User: The target is the flagellar FliJ protein from Lactobacillales.

Target sequence: MDEMRQRKENLSSEMKQIKIEAKENAVRKDEFLEFSKQSQLFLEEMTVYLKKSRDSKRVENLMEEQKQLNQIVKKQLTDIENELEFKRKKLLLEKEEFDRLHHKKEDLNEH

Starting antibody Fv, numbered sequentially along each chain: VH: QVQLQQSGDDLVKPGASVKLSCKASGYTFTDHYMDWIKQRPGQGLEWIGRIYPQFGNAYYNEIFKGKATLTVDISSSTAYIQLSSLSSEDSAVYFCARVLRYSSGLDYWGQGTSVTVSS VL: DIQMTQSPASLSASVGETVTITCRTSGDVKDNLAWYQQKQGKSPQLLVYNADDLADGVPSRFSGSGSVTQYTLKISSLQPEDFGNYYCQHGSRNSLTFGGGTKVEIK

Advisor: Every structure and outcome here comes from a computed prediction, with nothing measured in a lab.

User: What happens with heavy-chain N57Q + light-chain D28N + light-chain D52Y?

Advisor: This candidate scores far below the starting design, our initial reference, and has no reliable pose. In the reference, heavy-chain N57 hydrogen-bonds to the backbone and side chain of target E34, a geometry the longer glutamine may miss. The light-chain mutations remove the charges pairing D28 with target R88 and K89, and D52 with target K19. Any of these could contribute.

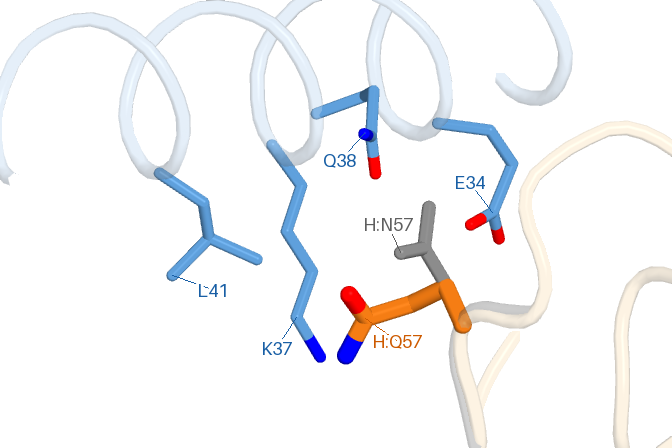
Heavy-chain N57Q beside target E34, K37 and Q38, with the old side chain gray, the new one orange and target residues blue. Here and below, any dashes link polar atoms that lie close in one sampled model; the discussion ignores those that don't recur across predictions.

User: How about heavy-chain R101Y + heavy-chain Y102K + light-chain K30R?

Advisor: It scores below the reference. The pose shifts, and heavy-chain position 101 trades its salt bridge with target E31 for packing against K23 and A26. Heavy-chain position 102 leaves target K23 and V27, instead pairing with E81 and hydrogen-bonding through its backbone to D30. Light-chain position 30 loses target E85. Salt bridges form and break elsewhere, apparently without making up the difference.

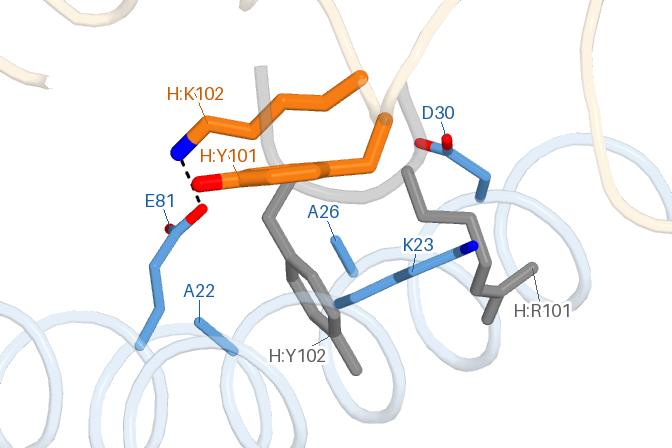
Heavy-chain R101Y + Y102K with target K23, A26, D30 and E81.

User: And heavy-chain Y52D + heavy-chain N57K + light-chain D52E?

Advisor: That scores far below the reference, with no dependable placement. Heavy-chain Y52 rests against target E34, so aspartate there could repel it, while N57K removes an amide bonded to the same glutamate. Light-chain D52E keeps the charge that pairs with target K19 but changes its reach.

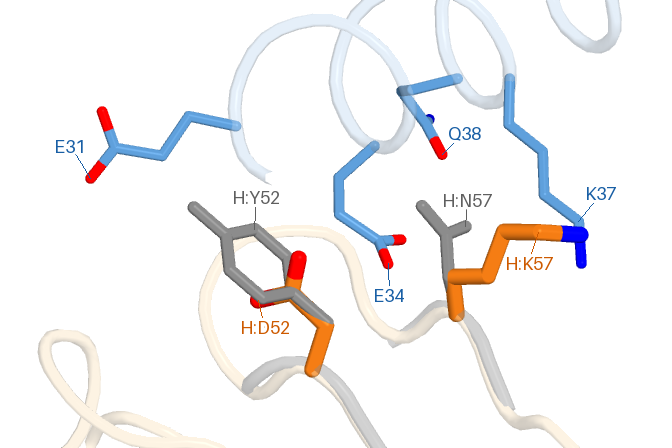
Heavy-chain Y52D + N57K near target E31, E34, K37 and Q38.

User: What does heavy-chain Y102P + light-chain D53S do?

Advisor: It scores about level with the reference, which stays in place. Heavy-chain Y102 lies against target K23 and V27, whereas the proline meets K37. Light-chain S53 loses the aspartate's salt bridge to target K23 and finds no lasting partner. The antibody adopts a different pose, so the tie doesn't show that those contacts are dispensable in the original one.

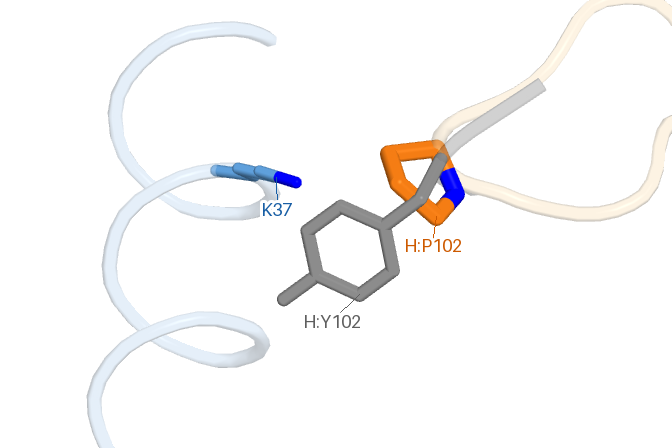
Heavy-chain Y102P with target K37.

User: How does heavy-chain A58W + R101T fare?

Advisor: The pair scores far below the reference and leaves the pose uncertain. Threonine cannot reproduce the salt bridge from heavy-chain R101 to target E31. Heavy-chain A58 only grazes target K37, and tryptophan may be too bulky there, but the effects can't be separated.

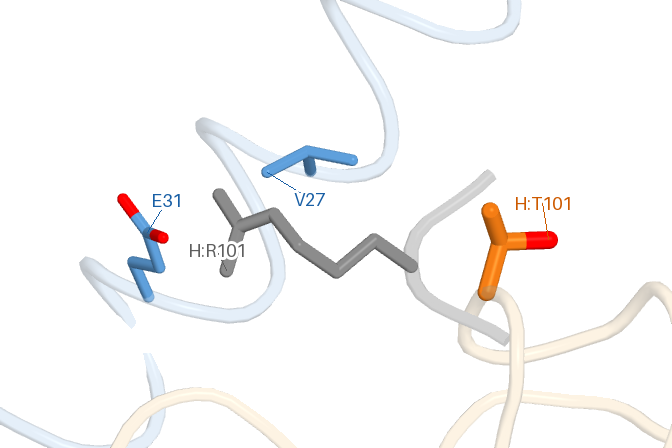
Heavy-chain R101T beside target V27 and E31.

User: What about heavy-chain Y33A + light-chain R93L?

Advisor: It scores far below the reference, and no convincing complex emerges. Both original residues engage target E34, heavy-chain Y33 by a hydrogen bond and light-chain R93 by a salt bridge. Alanine and leucine side chains offer neither, which plausibly leaves that carboxylate short of polar partners.

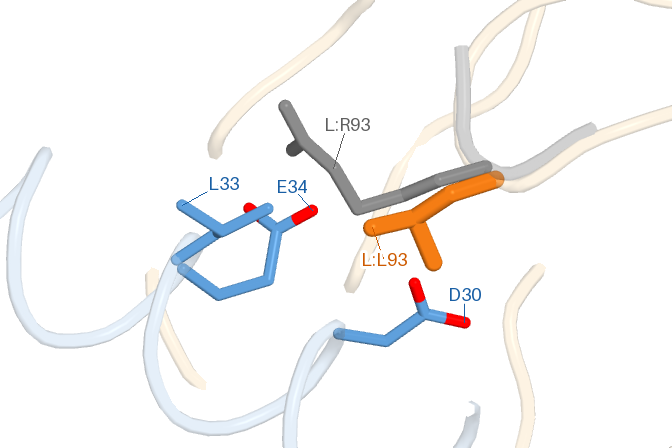
Light-chain R93L with target D30, L33 and E34.

User: And heavy-chain F55Y + light-chain N50L?

Advisor: This candidate scores above the reference and replaces it, so both mutations carry forward. Heavy-chain Y55 keeps the aromatic packing against target E34, F35 and Q38, and light-chain L50 only brushes target K23, as the asparagine does. Elsewhere, heavy-chain Y102 loses target V27 and light-chain D53 loses its salt bridge to target K23. The contacts don't explain the gain.

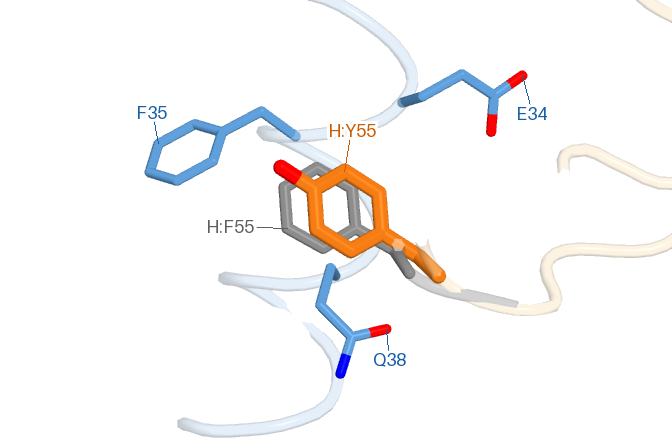
Heavy-chain F55Y beside target E34, F35 and Q38.

User: What comes of heavy-chain Y55K + Y59L?

Advisor: It scores far below the new reference, without a trustworthy pose. Y55K removes the ring lying against target E34, F35 and Q38. Y59L removes another ring, along with its hydroxyl's hydrogen bond to target E34. This patch may prefer broad aromatic surfaces.

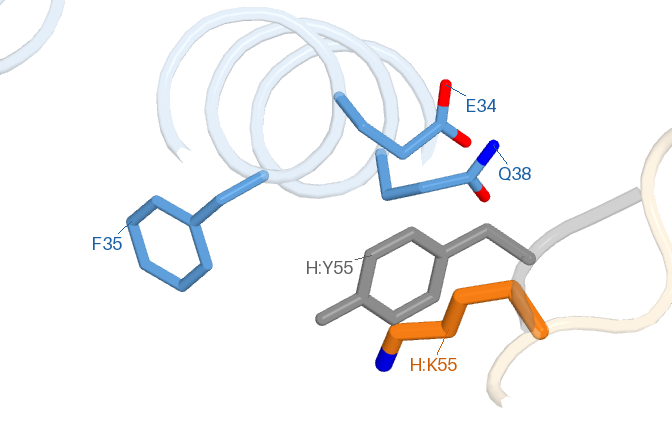
Heavy-chain Y55K with target E34, F35 and Q38.

User: How about heavy-chain N57M + light-chain K30Y + light-chain R93A?

Advisor: The combination scores far below the reference, and its placement is unresolved. Methionine lacks the amide through which heavy-chain N57 bonds to target E34. Light-chain R93A gives up a salt bridge to that glutamate and packing against target D30 and L33. Light-chain K30 only skims target N82 and E85, making it a less obvious cause.

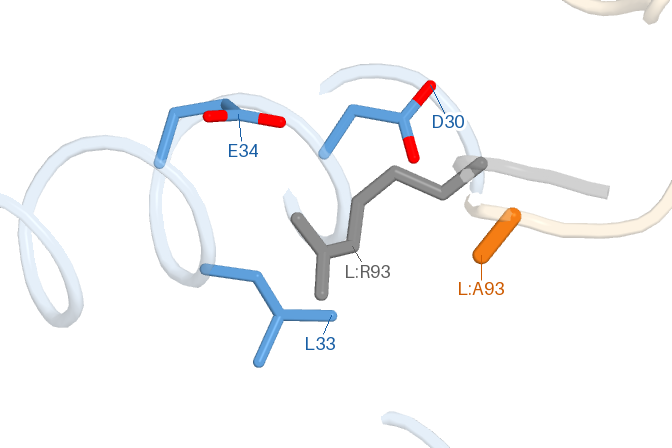
Light-chain R93A near target D30, L33 and E34.

User: What about heavy-chain R101M + heavy-chain Y102R + light-chain L50I?

Advisor: That scores far below the reference, with no reliable pose. Heavy-chain R101M removes the charge paired with target E31, and Y102R puts a positive charge where tyrosine meets target K23, possibly causing repulsion. Light-chain L50I alters a residue with only marginal contact to that lysine.

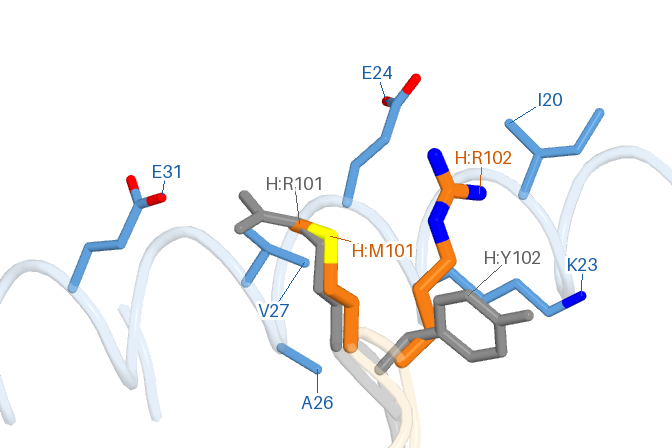
Heavy-chain R101M + Y102R with target K23, E24, V27 and E31.

User: And heavy-chain Y52G + light-chain D53Y + light-chain R93Y?

Advisor: Together they score far below the reference, and the antibody can't be placed with confidence. Glycine removes the heavy-chain ring resting on target E34. In the reference, light-chain D53 pairs with target K19 and light-chain R93 with target E34, and neutral tyrosines can't preserve those salt bridges.

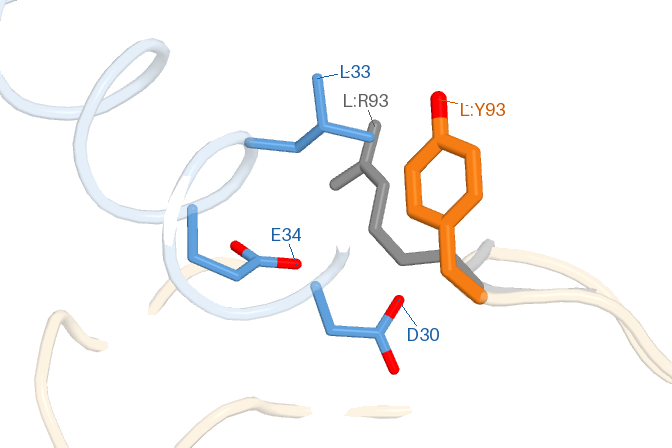
Light-chain R93Y beside target D30, L33 and E34.

User: What happens with heavy-chain Y33S + Y55K?

Advisor: It scores far below the reference and yields no clear pose. Heavy-chain Y33 lies against target D30 and E34 and hydrogen-bonds to the latter; serine keeps a hydroxyl but probably can't reach. Y55K again removes the ring beside target F35, though its own share is unknown.

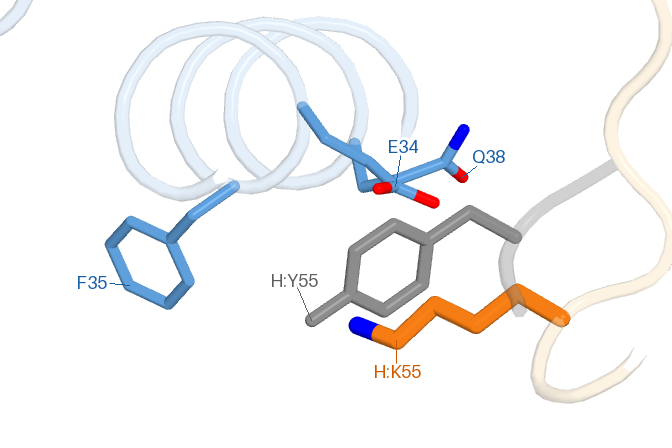
Heavy-chain Y55K near target E34, F35 and Q38.

User: How does heavy-chain Y55D + heavy-chain A58W + light-chain R93Y compare?

Advisor: This set scores far below the reference, with the arrangement left uncertain. Heavy-chain Y55D introduces an acid near target E34 just as light-chain R93Y takes away its positive partner, a likely electrostatic penalty. Heavy-chain A58W adds bulk at a position with no persistent target contact.

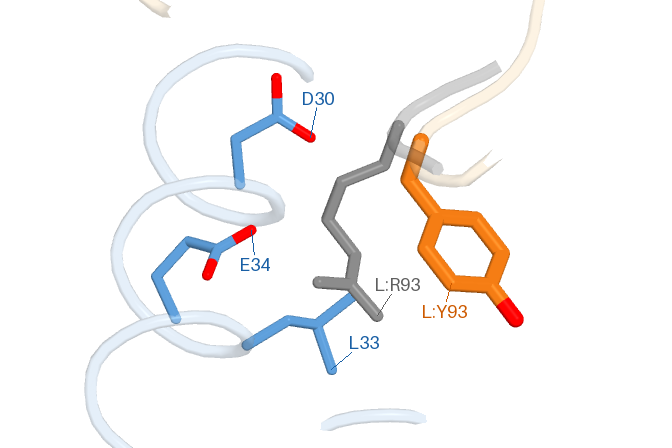
Light-chain R93Y with target D30, L33 and E34.

User: What about heavy-chain R101K + heavy-chain Y102N + light-chain K30L?

Advisor: It scores far below the reference and has no dependable pose. Lysine keeps the charge of heavy-chain R101 but may not match arginine's fit against target V27 and E31. Heavy-chain Y102N also removes the ring against target K23, and light-chain K30L removes a charge near target E85, so the lysine alone can't be blamed.

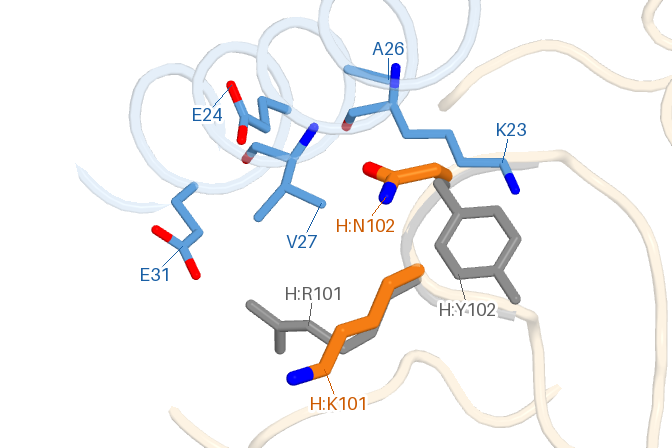
Heavy-chain R101K + Y102N near target K23, A26, V27 and E31.

User: And heavy-chain Y33R + light-chain K30I + light-chain D31N?

Advisor: The candidate scores far below the reference, with no settled placement. Arginine might seem suited to target D30 and E34, but it may not reproduce the shape and hydrogen bond of heavy-chain Y33. Light-chain D31N also gives up a salt bridge to target R88, while K30I changes a marginal contact.

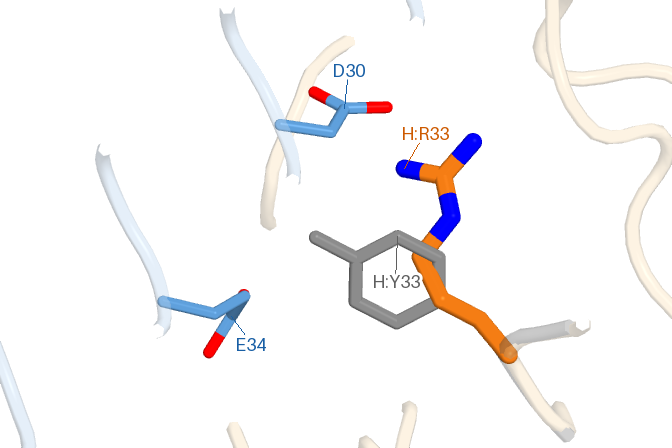
Heavy-chain Y33R beside target D30 and E34.

User: What does heavy-chain R101H + Y102N do?

Advisor: It scores below the reference. In a shifted pose, heavy-chain H101 touches target K23 and V27 but lacks the salt bridge to E31, and position 102 moves from target K23 to A22. Light-chain D52 switches from target K19 to R88, and light-chain D28 loses target K89. The missing arginine is a plausible contributor.

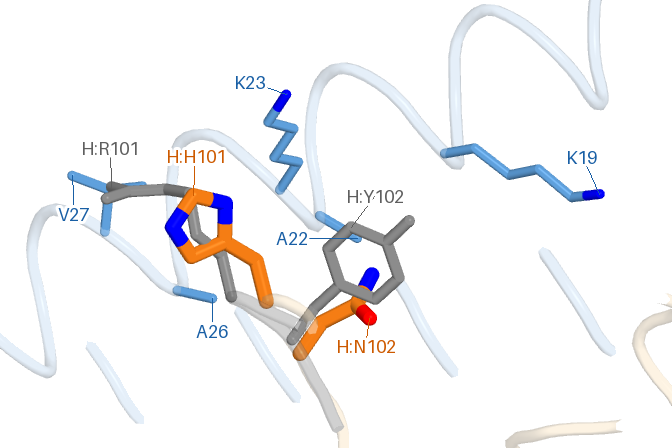
Heavy-chain R101H + Y102N with target A22, K23, A26 and V27.

User: How about heavy-chain Y33H + N57L + R101Y?

Advisor: That scores far below the reference, and no credible pose results. The original residues supply hydrogen bonds to target E34 and the salt bridge to target E31. A shorter histidine, a nonpolar leucine and a neutral tyrosine probably serve this acidic patch less well.

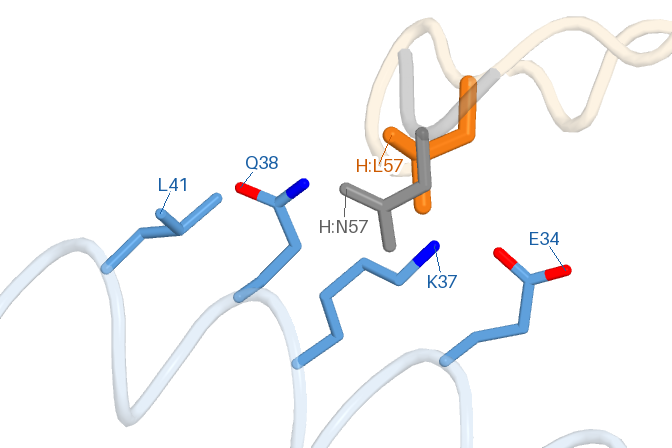
Heavy-chain N57L near target E34, K37 and Q38.

User: What happens with heavy-chain Y102H + light-chain D31W + light-chain N32W?

Advisor: It scores above the reference and takes its place. Light-chain W31 gives up the aspartate's salt bridge to target R88 but spreads across M15, I18, K19, A22 and R88. Light-chain position 32, previously without a stable contact, now covers target A22, K23 and A26. Heavy-chain position 102 moves from target K23 to A26 and V27 and hydrogen-bonds to D30. Light-chain L50 also gains a backbone hydrogen bond to target K19. Burying more nonpolar helix surface may explain the gain, though no mutation is tested alone.

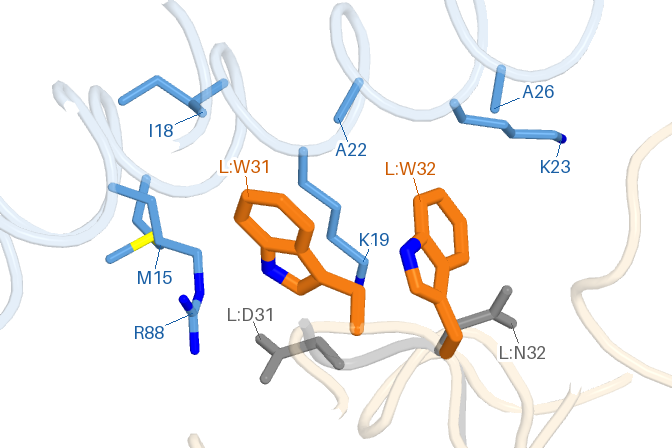
Light-chain D31W + N32W with target M15, I18, K19, A22, K23, A26 and R88.

User: Which design is best overall?

Advisor: The best carries heavy-chain F55Y + Y102H and light-chain D31W + N32W + N50L. It scores far above the start, and its predicted interface is moderately confident.

Its sequence: VH: QVQLQQSGDDLVKPGASVKLSCKASGYTFTDHYMDWIKQRPGQGLEWIGRIYPQYGNAYYNEIFKGKATLTVDISSSTAYIQLSSLSSEDSAVYFCARVLRHSSGLDYWGQGTSVTVSS VL: DIQMTQSPASLSASVGETVTITCRTSGDVKWWLAWYQQKQGKSPQLLVYLADDLADGVPSRFSGSGSVTQYTLKISSLQPEDFGNYYCQHGSRNSLTFGGGTKVEIK

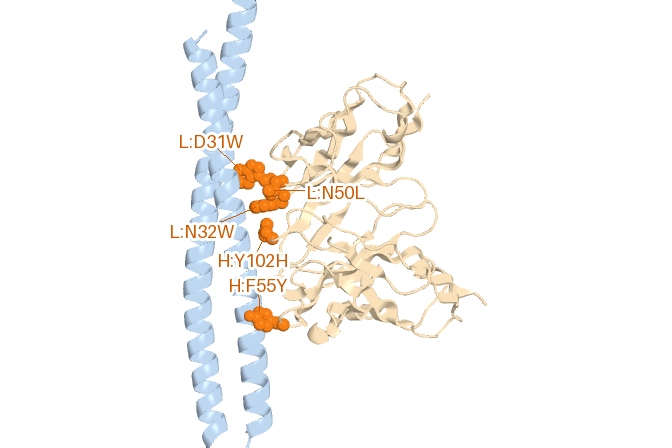
The whole final complex, with the target pale blue, the binder pale orange and side chains that differ from the start as orange spheres.

User: What does this target want from a binder?

Advisor: The predictions favor aromatic and polar partners around target E34: hydrogen bonds from heavy-chain Y33, N57 and Y59, rings at heavy-chain 52 and 55, and the positive charge of light-chain R93. They also favor complementary charges nearby, with heavy-chain R101 facing target E31, light-chain D52 and D53 facing target K19, and light-chain D28 facing target R88.

Along the target helix from M15 to A26, the favored design places large aromatics at light-chain 31 and 32, with histidine at heavy-chain 102 reaching target D30.

The changes to avoid are those that strip rings or polar partners from around target E34, put acids beside it, or replace heavy-chain R101. Every candidate doing so scores below its reference, although each carries several mutations, so the importance of any single position remains an inference.